The target is a KTSC domain-containing protein.

Target sequence: MSADFNRTLCARTIGTKTDMQPYRNLSGKSGVAAFEIGDDFVKVLFRDNPRVYVYSTPPIAIAKIEQMKGLALVGRGLATFISRNSDVRAGFS

Starting nanobody (both chains are numbered sequentially, with no antibody scheme): QVQLVESGGGVVQAGGSLRLSCAASGSTSDIIHMAWYRQAPGNVRRLVAAISRRSGSTNYEDSVRGRFTISRDNAENTVSLQMNSLKPEDTAIYYCNVNSLNLGLGGLDESWGQGTQVTVSS

Predicted complex (target, then binder):
């Protein structure tokens, strides 16, 4: 299961899912299913929508992207953070 | 980990209906979404409809909303696409798609069927 597998499947209309990892969902109630962390982004897959949401800097402040990376890795509070921060919520692509 | 078999494609006149079916087998307990995608000649594969395993929430491409209905049967691990009021622009290969968590290896598994051809003639 290497990165070479993705070369022949490129051109998907939404973000690549092969680099995503499960969200631990420590509360048991989060709508986040999986995530991917990059240098300047966090990608989020929600349980109720197959669209991959990309949160990146820019336009989102660096400090908020770094906070999202931490919440994603811990597995708690990511959905709440997105919900409570309108610039994050509105800044996805 | 999940194997998918599509059925129900074929040739139909414009205005007609078809029902696609997709049976999932294997490691089905961690499925998040079941979906249908389509690919017309010379185009990229695009989402048509999806249904959440847990909530049953649905998402549709705008061009099919009101004409296509995605549904699931959790007991048989199947997802179906009822396609009504078919148009020639609906002609495509339709693919079943499943996203599953792989909690043991820490990844996300994506599975695709082989595809079933739908051809809508004038």
């Amino acid at each position: 299961m290497s990165a070479d597998f993705n070369r022949t499947l490129c051109a998907r209309t939404i973000g690549t899912k092969t680099d995503m990892q499960p969200y631990r969902n420590l509360s048991g109630k989060s709508g986040v299913a999986a995530f991917e962390i990059g240098d300047d982004f966090v990608k989020v897959l929600f349980r109720d929508n197959p669209r991959v949401y990309v949160y990146s800097t820019p336009p989102i402040a660096i400090a908020k992207i770094e906070q999202m990376k931490g919440l994603a890795l811990v597995g708690r509070g990511l959905a709440t953070f997105i919900s409570r921060n309108s610039d994050v919520r509105a800044g996805f692509s | 980990q999940v194997q998918l078999v599509e059925s129900g494609g074929g040739v139909v006149q414009a205005g007609g209906s078809l029902r696609l079916s997709c049976a999932a087998s294997g490691s089905t307990s961690d499925i998040i979404h079941m979906a249908w995608y389509r690919q017309a000649p010379g185009n990229v594969r695009r989402l048509v409809a999806a249904i959440s395993r847990r909530s049953g929430s649905t998402n549709y491409e705008d061009s099919v909303r009101g004409r296509f209905t995605i549904s699931r049967d959790n007991a048989e691990n199947t997802v179906s696409l009822q396609m009504n009021s078919l148009k020639p622009e609906d002609t495509a290969i339709y693919y079943c798609n499943v996203n599953s968590l792989n909690l043991g290896l820490g990844g996300l598994d994506e599975s695709w069927g082989q595809g079933t051809q739908v051809t809508v003639s004038s």

All the structures and outcomes here come from computational predictions evaluated at the interface, and none has been measured.

The first variant is H33R. The binder's His33, in CDR1, lies against the target's Leu45, Asn49 and Pro50 and hydrogen bonds to the backbone of Phe46 and Arg47. As a variant of the template (the best design so far, here the starting one), H33R is a weaker predicted binder. Its placement on the target is uncertain, but a long, flexible arginine probably cannot reproduce the close fit of a compact ring.

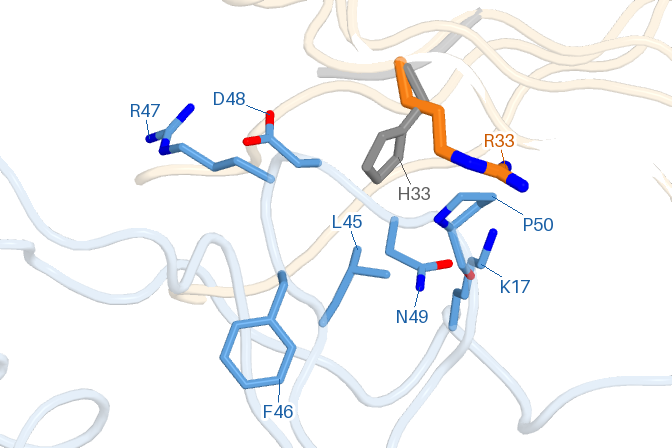
H33R laid onto the template's pose, with the old side chain in gray, the new one in orange and target residues, including Leu45, Phe46, Arg47 and Pro50, in blue. Here and below, any dashes link polar atoms that lie close in one sampled model; the text counts only contacts that most of the models share.

Next is L105R, in CDR3, where the leucine has no consistent contact with the target. The binder with this swap is a stronger predicted hit and becomes the template. Arg105 only grazes the target's Thr18, which explains little of the gain, though a charged side chain may suit an exposed position better than a greasy one.

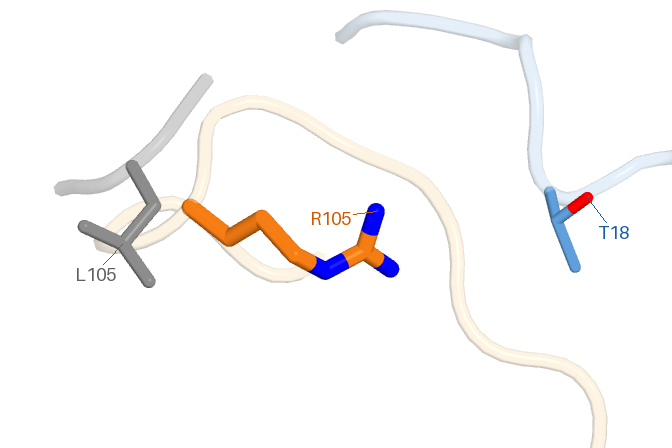
L105R shown with the target's Thr18.

E110Q takes the charge off CDR3's Glu110, which forms a salt bridge with the target's Lys17. Modelling places it far below the template, with no reliable binding mode. Glutamine is nearly the same size as glutamate, so losing the attraction to the lysine is the likely cause.

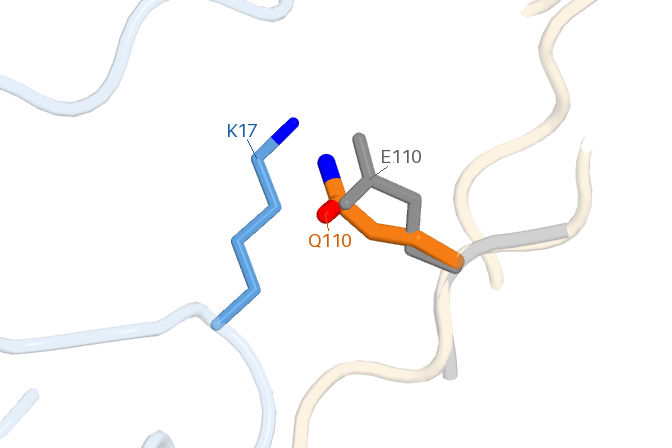
E110Q overlaid on the template's pose near the target's Lys17.

L108H changes a CDR3 leucine that rests on the target's Lys17, Met20 and Leu45 and makes a main-chain hydrogen bond with Met20. The swap sharply weakens predicted affinity, and the complex is no longer well defined. Methionine, leucine and the hydrocarbon stem of a lysine make a greasy patch, which presumably suits a polar, flat histidine poorly.

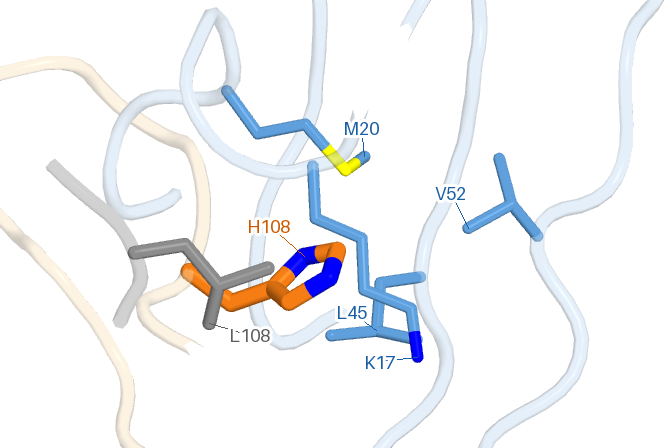
L108H overlaid on the template's pose among the target's Lys17, Met20, Leu45 and Val52.

With I32P we return to CDR1, where Ile32 leans on the target's Ala33 and Arg47. Computed target engagement is greatly reduced relative to the template, and no dependable pose emerges. Proline has less hydrophobic reach and restricts the backbone, so it may disturb both this contact and the binder's neighbouring His33.

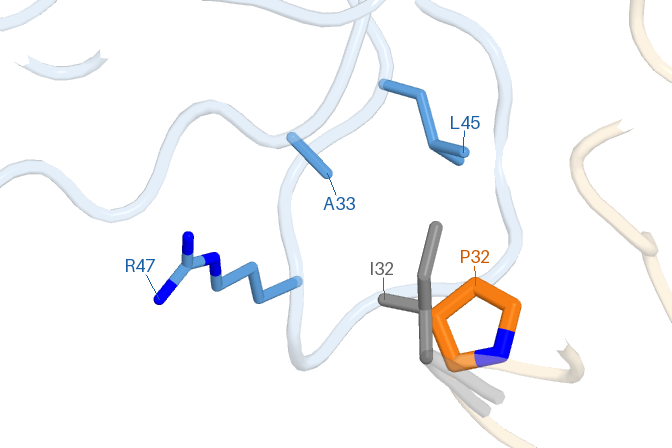
I32P shown with the target's Ala33, Leu45 and Arg47.

R54I replaces a CDR2 arginine that sits close to another positive charge, the target's Arg47. The variant is predicted to be a much weaker binder than the template, and its position on the target is unresolved. Removing a repulsion ought to help, so the contacts do not explain this. Perhaps the arginine is useful near the target's acidic Asp48, or a branched isoleucine suits the loop badly.

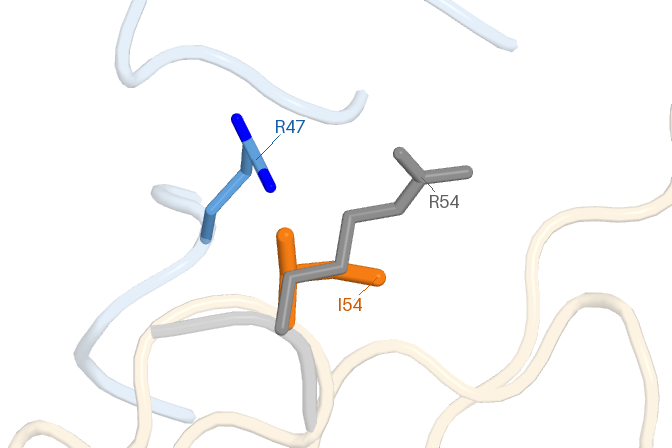
R54I overlaid on the template's pose beside the target's Arg47.

S52Y is also in CDR2, where the binder's Ser52 nestles against the target's Asp48 and hydrogen bonds to it. This is a far weaker predicted hit than the template, without a trustworthy pose. Tyrosine keeps a hydroxyl but carries it at the far end of a large ring, and there is probably no room for that so close to the target's loop.

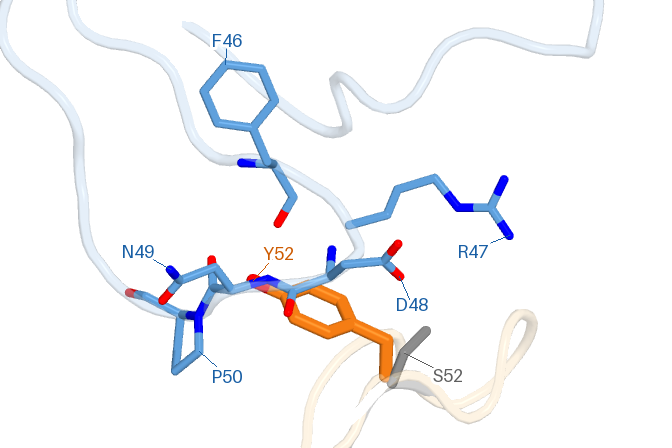
S52Y overlaid on the template's pose along the target's Phe46 to Pro50.

H33W puts a larger ring in place of His33, which in the current template touches the target's Leu45, Arg47, Asn49 and Pro50 and hydrogen bonds to the backbone of Phe46, Arg47 and Asn49. The prediction puts it well below the template and cannot settle on how it docks. Tryptophan is aromatic and has a ring NH, but it is likely too bulky to line up with those backbone groups.

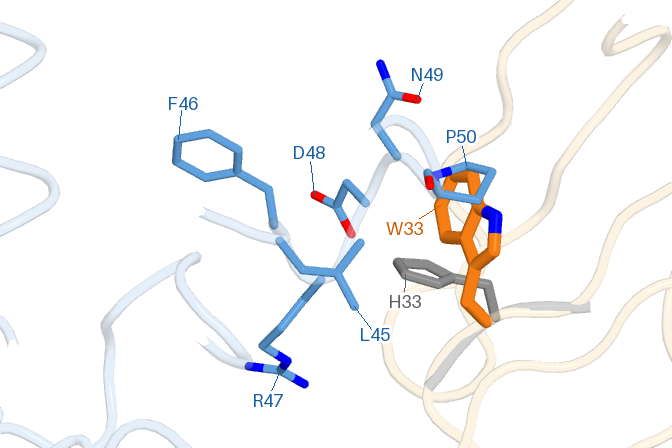
H33W overlaid on the template's pose against the target's Leu45 to Pro50.

N99G removes the side chain of Asn99, a CDR3 residue lying against the target's Lys17. Predicted affinity drops steeply, and the binder has no clear placement. Glycine may leave a gap at the interface, and it could also loosen the base of CDR3.

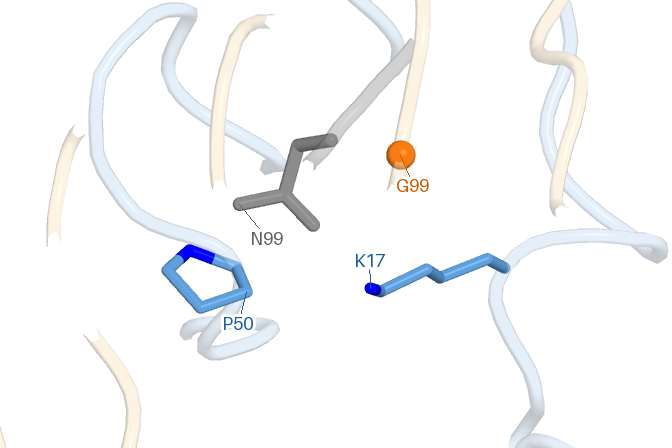
N99G shown with the target's Lys17 and Pro50.

N59R changes Asn59 of CDR2, which hydrogen bonds to the backbone of the target's Asp48. Modelled engagement is much poorer than the template's, with no convincing complex. An arginine near an aspartate sounds attractive, but the existing bond is to the main chain, and a much longer residue probably overshoots it. The target's own Arg51 is also nearby.

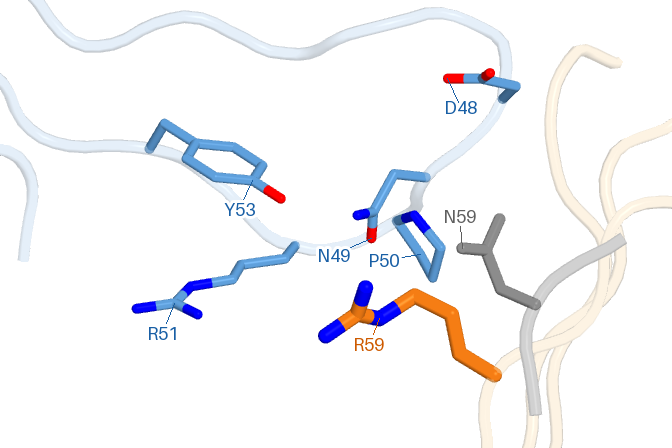
N59R shown with the target's Asp48 to Arg51 and Tyr53.

N99R returns to the asparagine that touches the target's Lys17, this time with a bigger residue. It is predicted to bind far more weakly than the template, and its pose is unreliable. One possibility is that arginine's broad, flat guanidinium group is hard to fit here, though no contacts are available to confirm that.

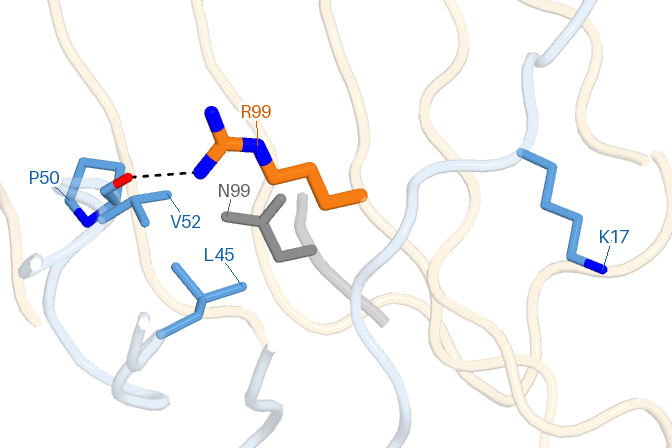
N99R shown with the target's Lys17, Leu45, Pro50 and Val52.

S52R offers a positive charge in place of the serine that touches and hydrogen bonds to the target's Asp48. It comes out as a much weaker predicted hit, with no settled binding mode. A salt bridge is conceivable on paper, but together with the tyrosine result this suggests the site is too tight for a large side chain.

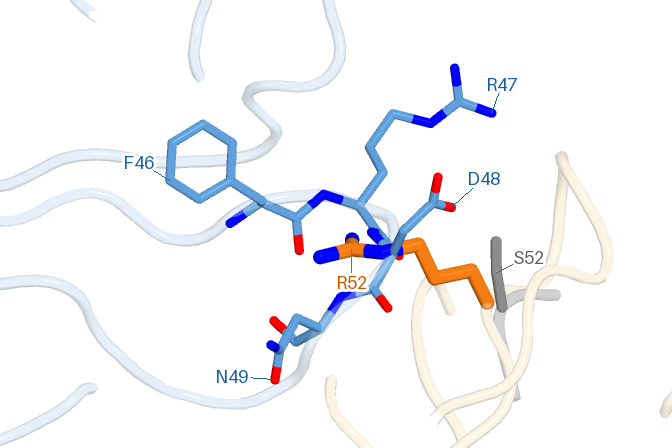
S52R overlaid on the template's pose along the target's Phe46 to Asn49.

H33M tries a flexible, nonpolar residue where His33 packs against the target's Leu45 to Pro50 stretch and bonds to its backbone. The computed ranking is far below the template, and the docking is uncertain. Methionine could supply some packing, but it lacks the ring nitrogens that probably anchor histidine to the target's main chain.

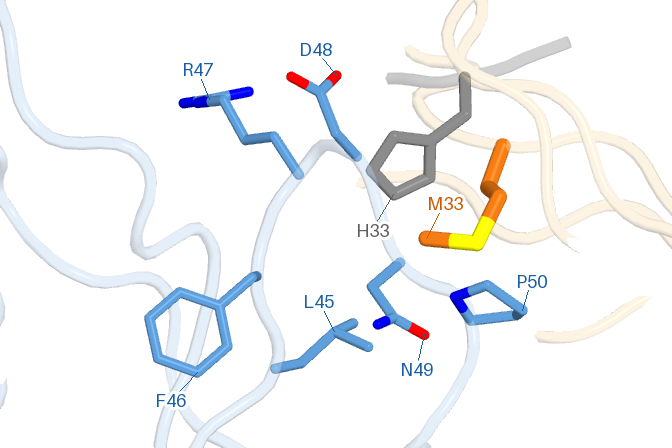
H33M shown with the target's Leu45 to Pro50.

S52G goes smaller at the serine that sits against the target's Asp48 and hydrogen bonds to it. The swap weakens predicted affinity, though less severely than tyrosine or arginine does. Gly52 only brushes the target's Arg47 and Asp48, and the binder's Ser55 loses its own hydrogen bond to Asp48. Serine's hydroxyl therefore seems to help organize the polar contacts around that aspartate.

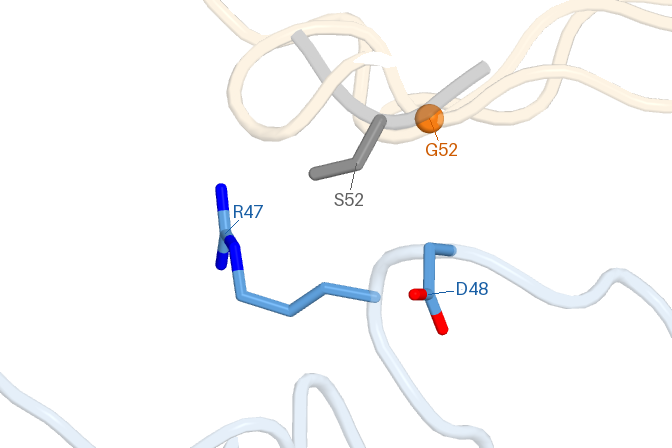
S52G shown with the target's Arg47 and Asp48.

G107S adds a small side chain at a CDR3 glycine that lightly touches the target's Met20, Gln21 and Pro22. Predicted engagement improves, and this variant, which also carries L105R, is the new template. Ser107 makes the same faint contacts, while the binder's Ile32 eases away from the target's Ala33 and Arg47. Nothing in that accounts for the gain, although serine may steady the loop next to Leu108.

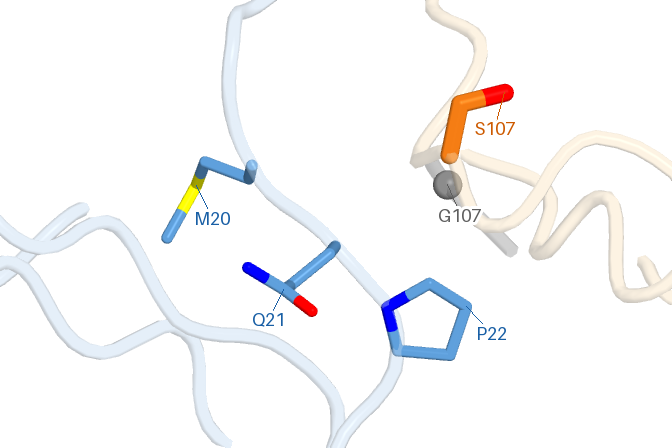
G107S shown with the target's Met20, Gln21 and Pro22, with the earlier binder laid onto the variant's pose.

D109Q neutralizes Asp109 in CDR3, which has no lasting contact with the target. The variant is a weaker predicted binder than the template. Gln109 makes no regular contact either, so any cause is probably indirect. The aspartate may support the loop's shape or offer a longer-range attraction to the target's Lys17.

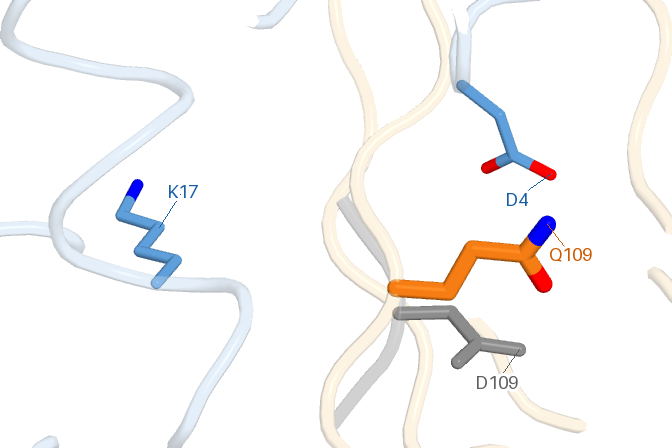
D109Q shown with the target's Asp4 and Lys17.

I32S puts a small polar residue in place of Ile32, which now only skims the target's Ala33, Leu45 and Arg47. This is a far weaker predicted hit than the template, and no firm pose is found. Such light contacts hardly explain so large a loss. Given that proline also fares badly, isoleucine's hydrophobic bulk may help hold CDR1 in shape.

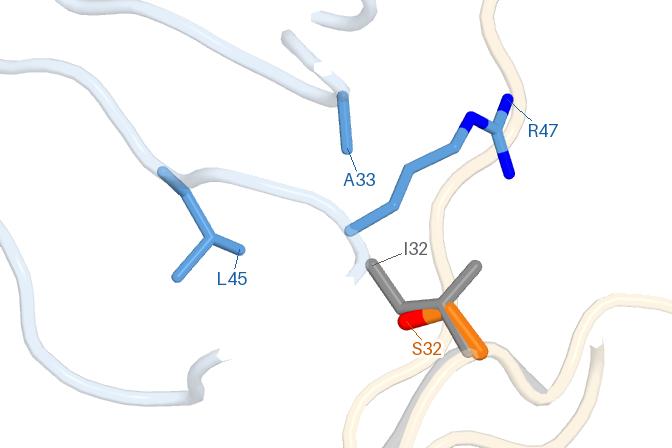
I32S overlaid on the template's pose near the target's Ala33, Leu45 and Arg47.

H33E introduces an acid at His33, which still contacts the target's Leu45, Arg47, Asn49 and Pro50 and hydrogen bonds to the backbone of Phe46 and Arg47. Modelling ranks it far beneath the template and leaves its placement in doubt. Although Arg47 is close, glutamate cannot donate a hydrogen bond to a backbone carbonyl. Like the other replacements here, it seems to lack histidine's combination of compact shape and bonding geometry.

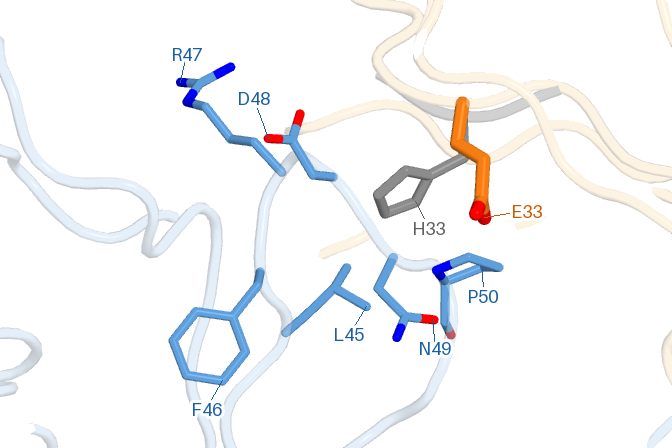
H33E overlaid on the template's pose against the target's Leu45 to Pro50.

N99K changes Asn99, which in this template makes only a glancing contact with the target's Pro50. Predicted affinity rises sharply, and the variant takes over as the template. Lys99 itself just grazes the target's Leu45, but the whole pose shifts. The binder's Gln1 now meets the target's Ile14, Ile32 settles back onto Arg47, and Arg54 forms a salt bridge with Asp48. In exchange, His33 loses its hydrogen bond to the Arg47 backbone, Ser52 loses its bond to Asp48, and the binder's Leu47 leaves Pro50.

The benefit probably comes from this reseating. Lysine's slimmer tip may fit where arginine's does not, but arginine was tried before G107S, so the two are not strictly comparable.

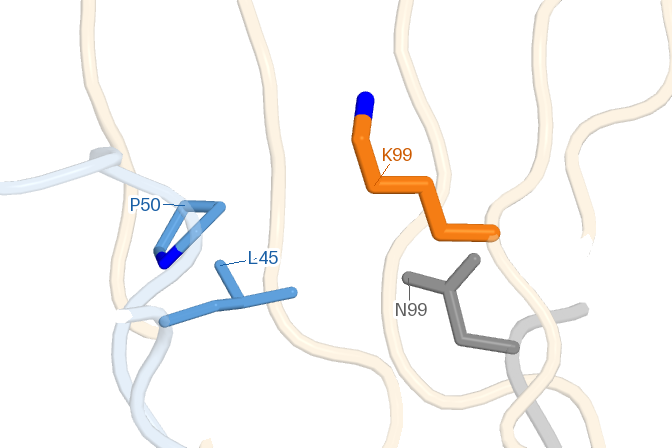
N99K shown with the target's Leu45 and Pro50.

The best design overall is N99K+L105R+G107S, which is predicted to bind far better than the starting nanobody and has a confidently modelled interface.

Final sequence: QVQLVESGGGVVQAGGSLRLSCAASGSTSDIIHMAWYRQAPGNVRRLVAAISRRSGSTNYEDSVRGRFTISRDNAENTVSLQMNSLKPEDTAIYYCNVKSLNLGRGSLDESWGQGTQVTVSS

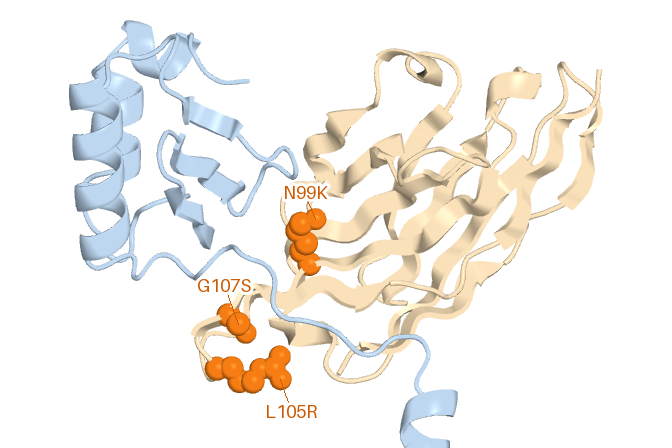
The final complex, with the target in pale blue, the binder in pale orange and the side chains changed from the start as orange spheres.

For this target, the predictions favor a close, polar fit to the strand and loop running from Leu45 to Pro50. Keep histidine at binder position 33, where it both packs and bonds to the target's backbone, and keep a hydrophobic isoleucine at 32 against the target's Arg47. Around the target's Asp48, the preference is for a small hydroxyl at binder position 52, supported by Ser55, and for arginine at 54, which pairs with the aspartate in the final model despite the nearby Arg47. Asparagine also does better than arginine at 59.

On the CDR3 side, the models favor a nonpolar Leu108, which ends up on the target's Met20, Ala34 and Leu45. The binder's Leu101 and Leu103 cover the target's Pro22, though neither was varied. Binder residues 108 and 110 finish with main-chain hydrogen bonds to the target's Thr18 and Thr16. The acids at 109 and 110 are worth keeping, even though the final pose no longer shows the salt bridge from Glu110 to the target's Lys17. Lysine at 99, arginine at 105 and serine at 107 each help in the predictions while touching the target only lightly when introduced, so their effects may be indirect.

The swaps to avoid, going by these predictions, are bulky residues or glycine at 52, replacements for His33, proline or serine at 32, isoleucine at 54, glycine or arginine at 99, and a polar ring at 108. An opposite charge nearby on the target is not enough to justify a swap, since the side chain also has to fit.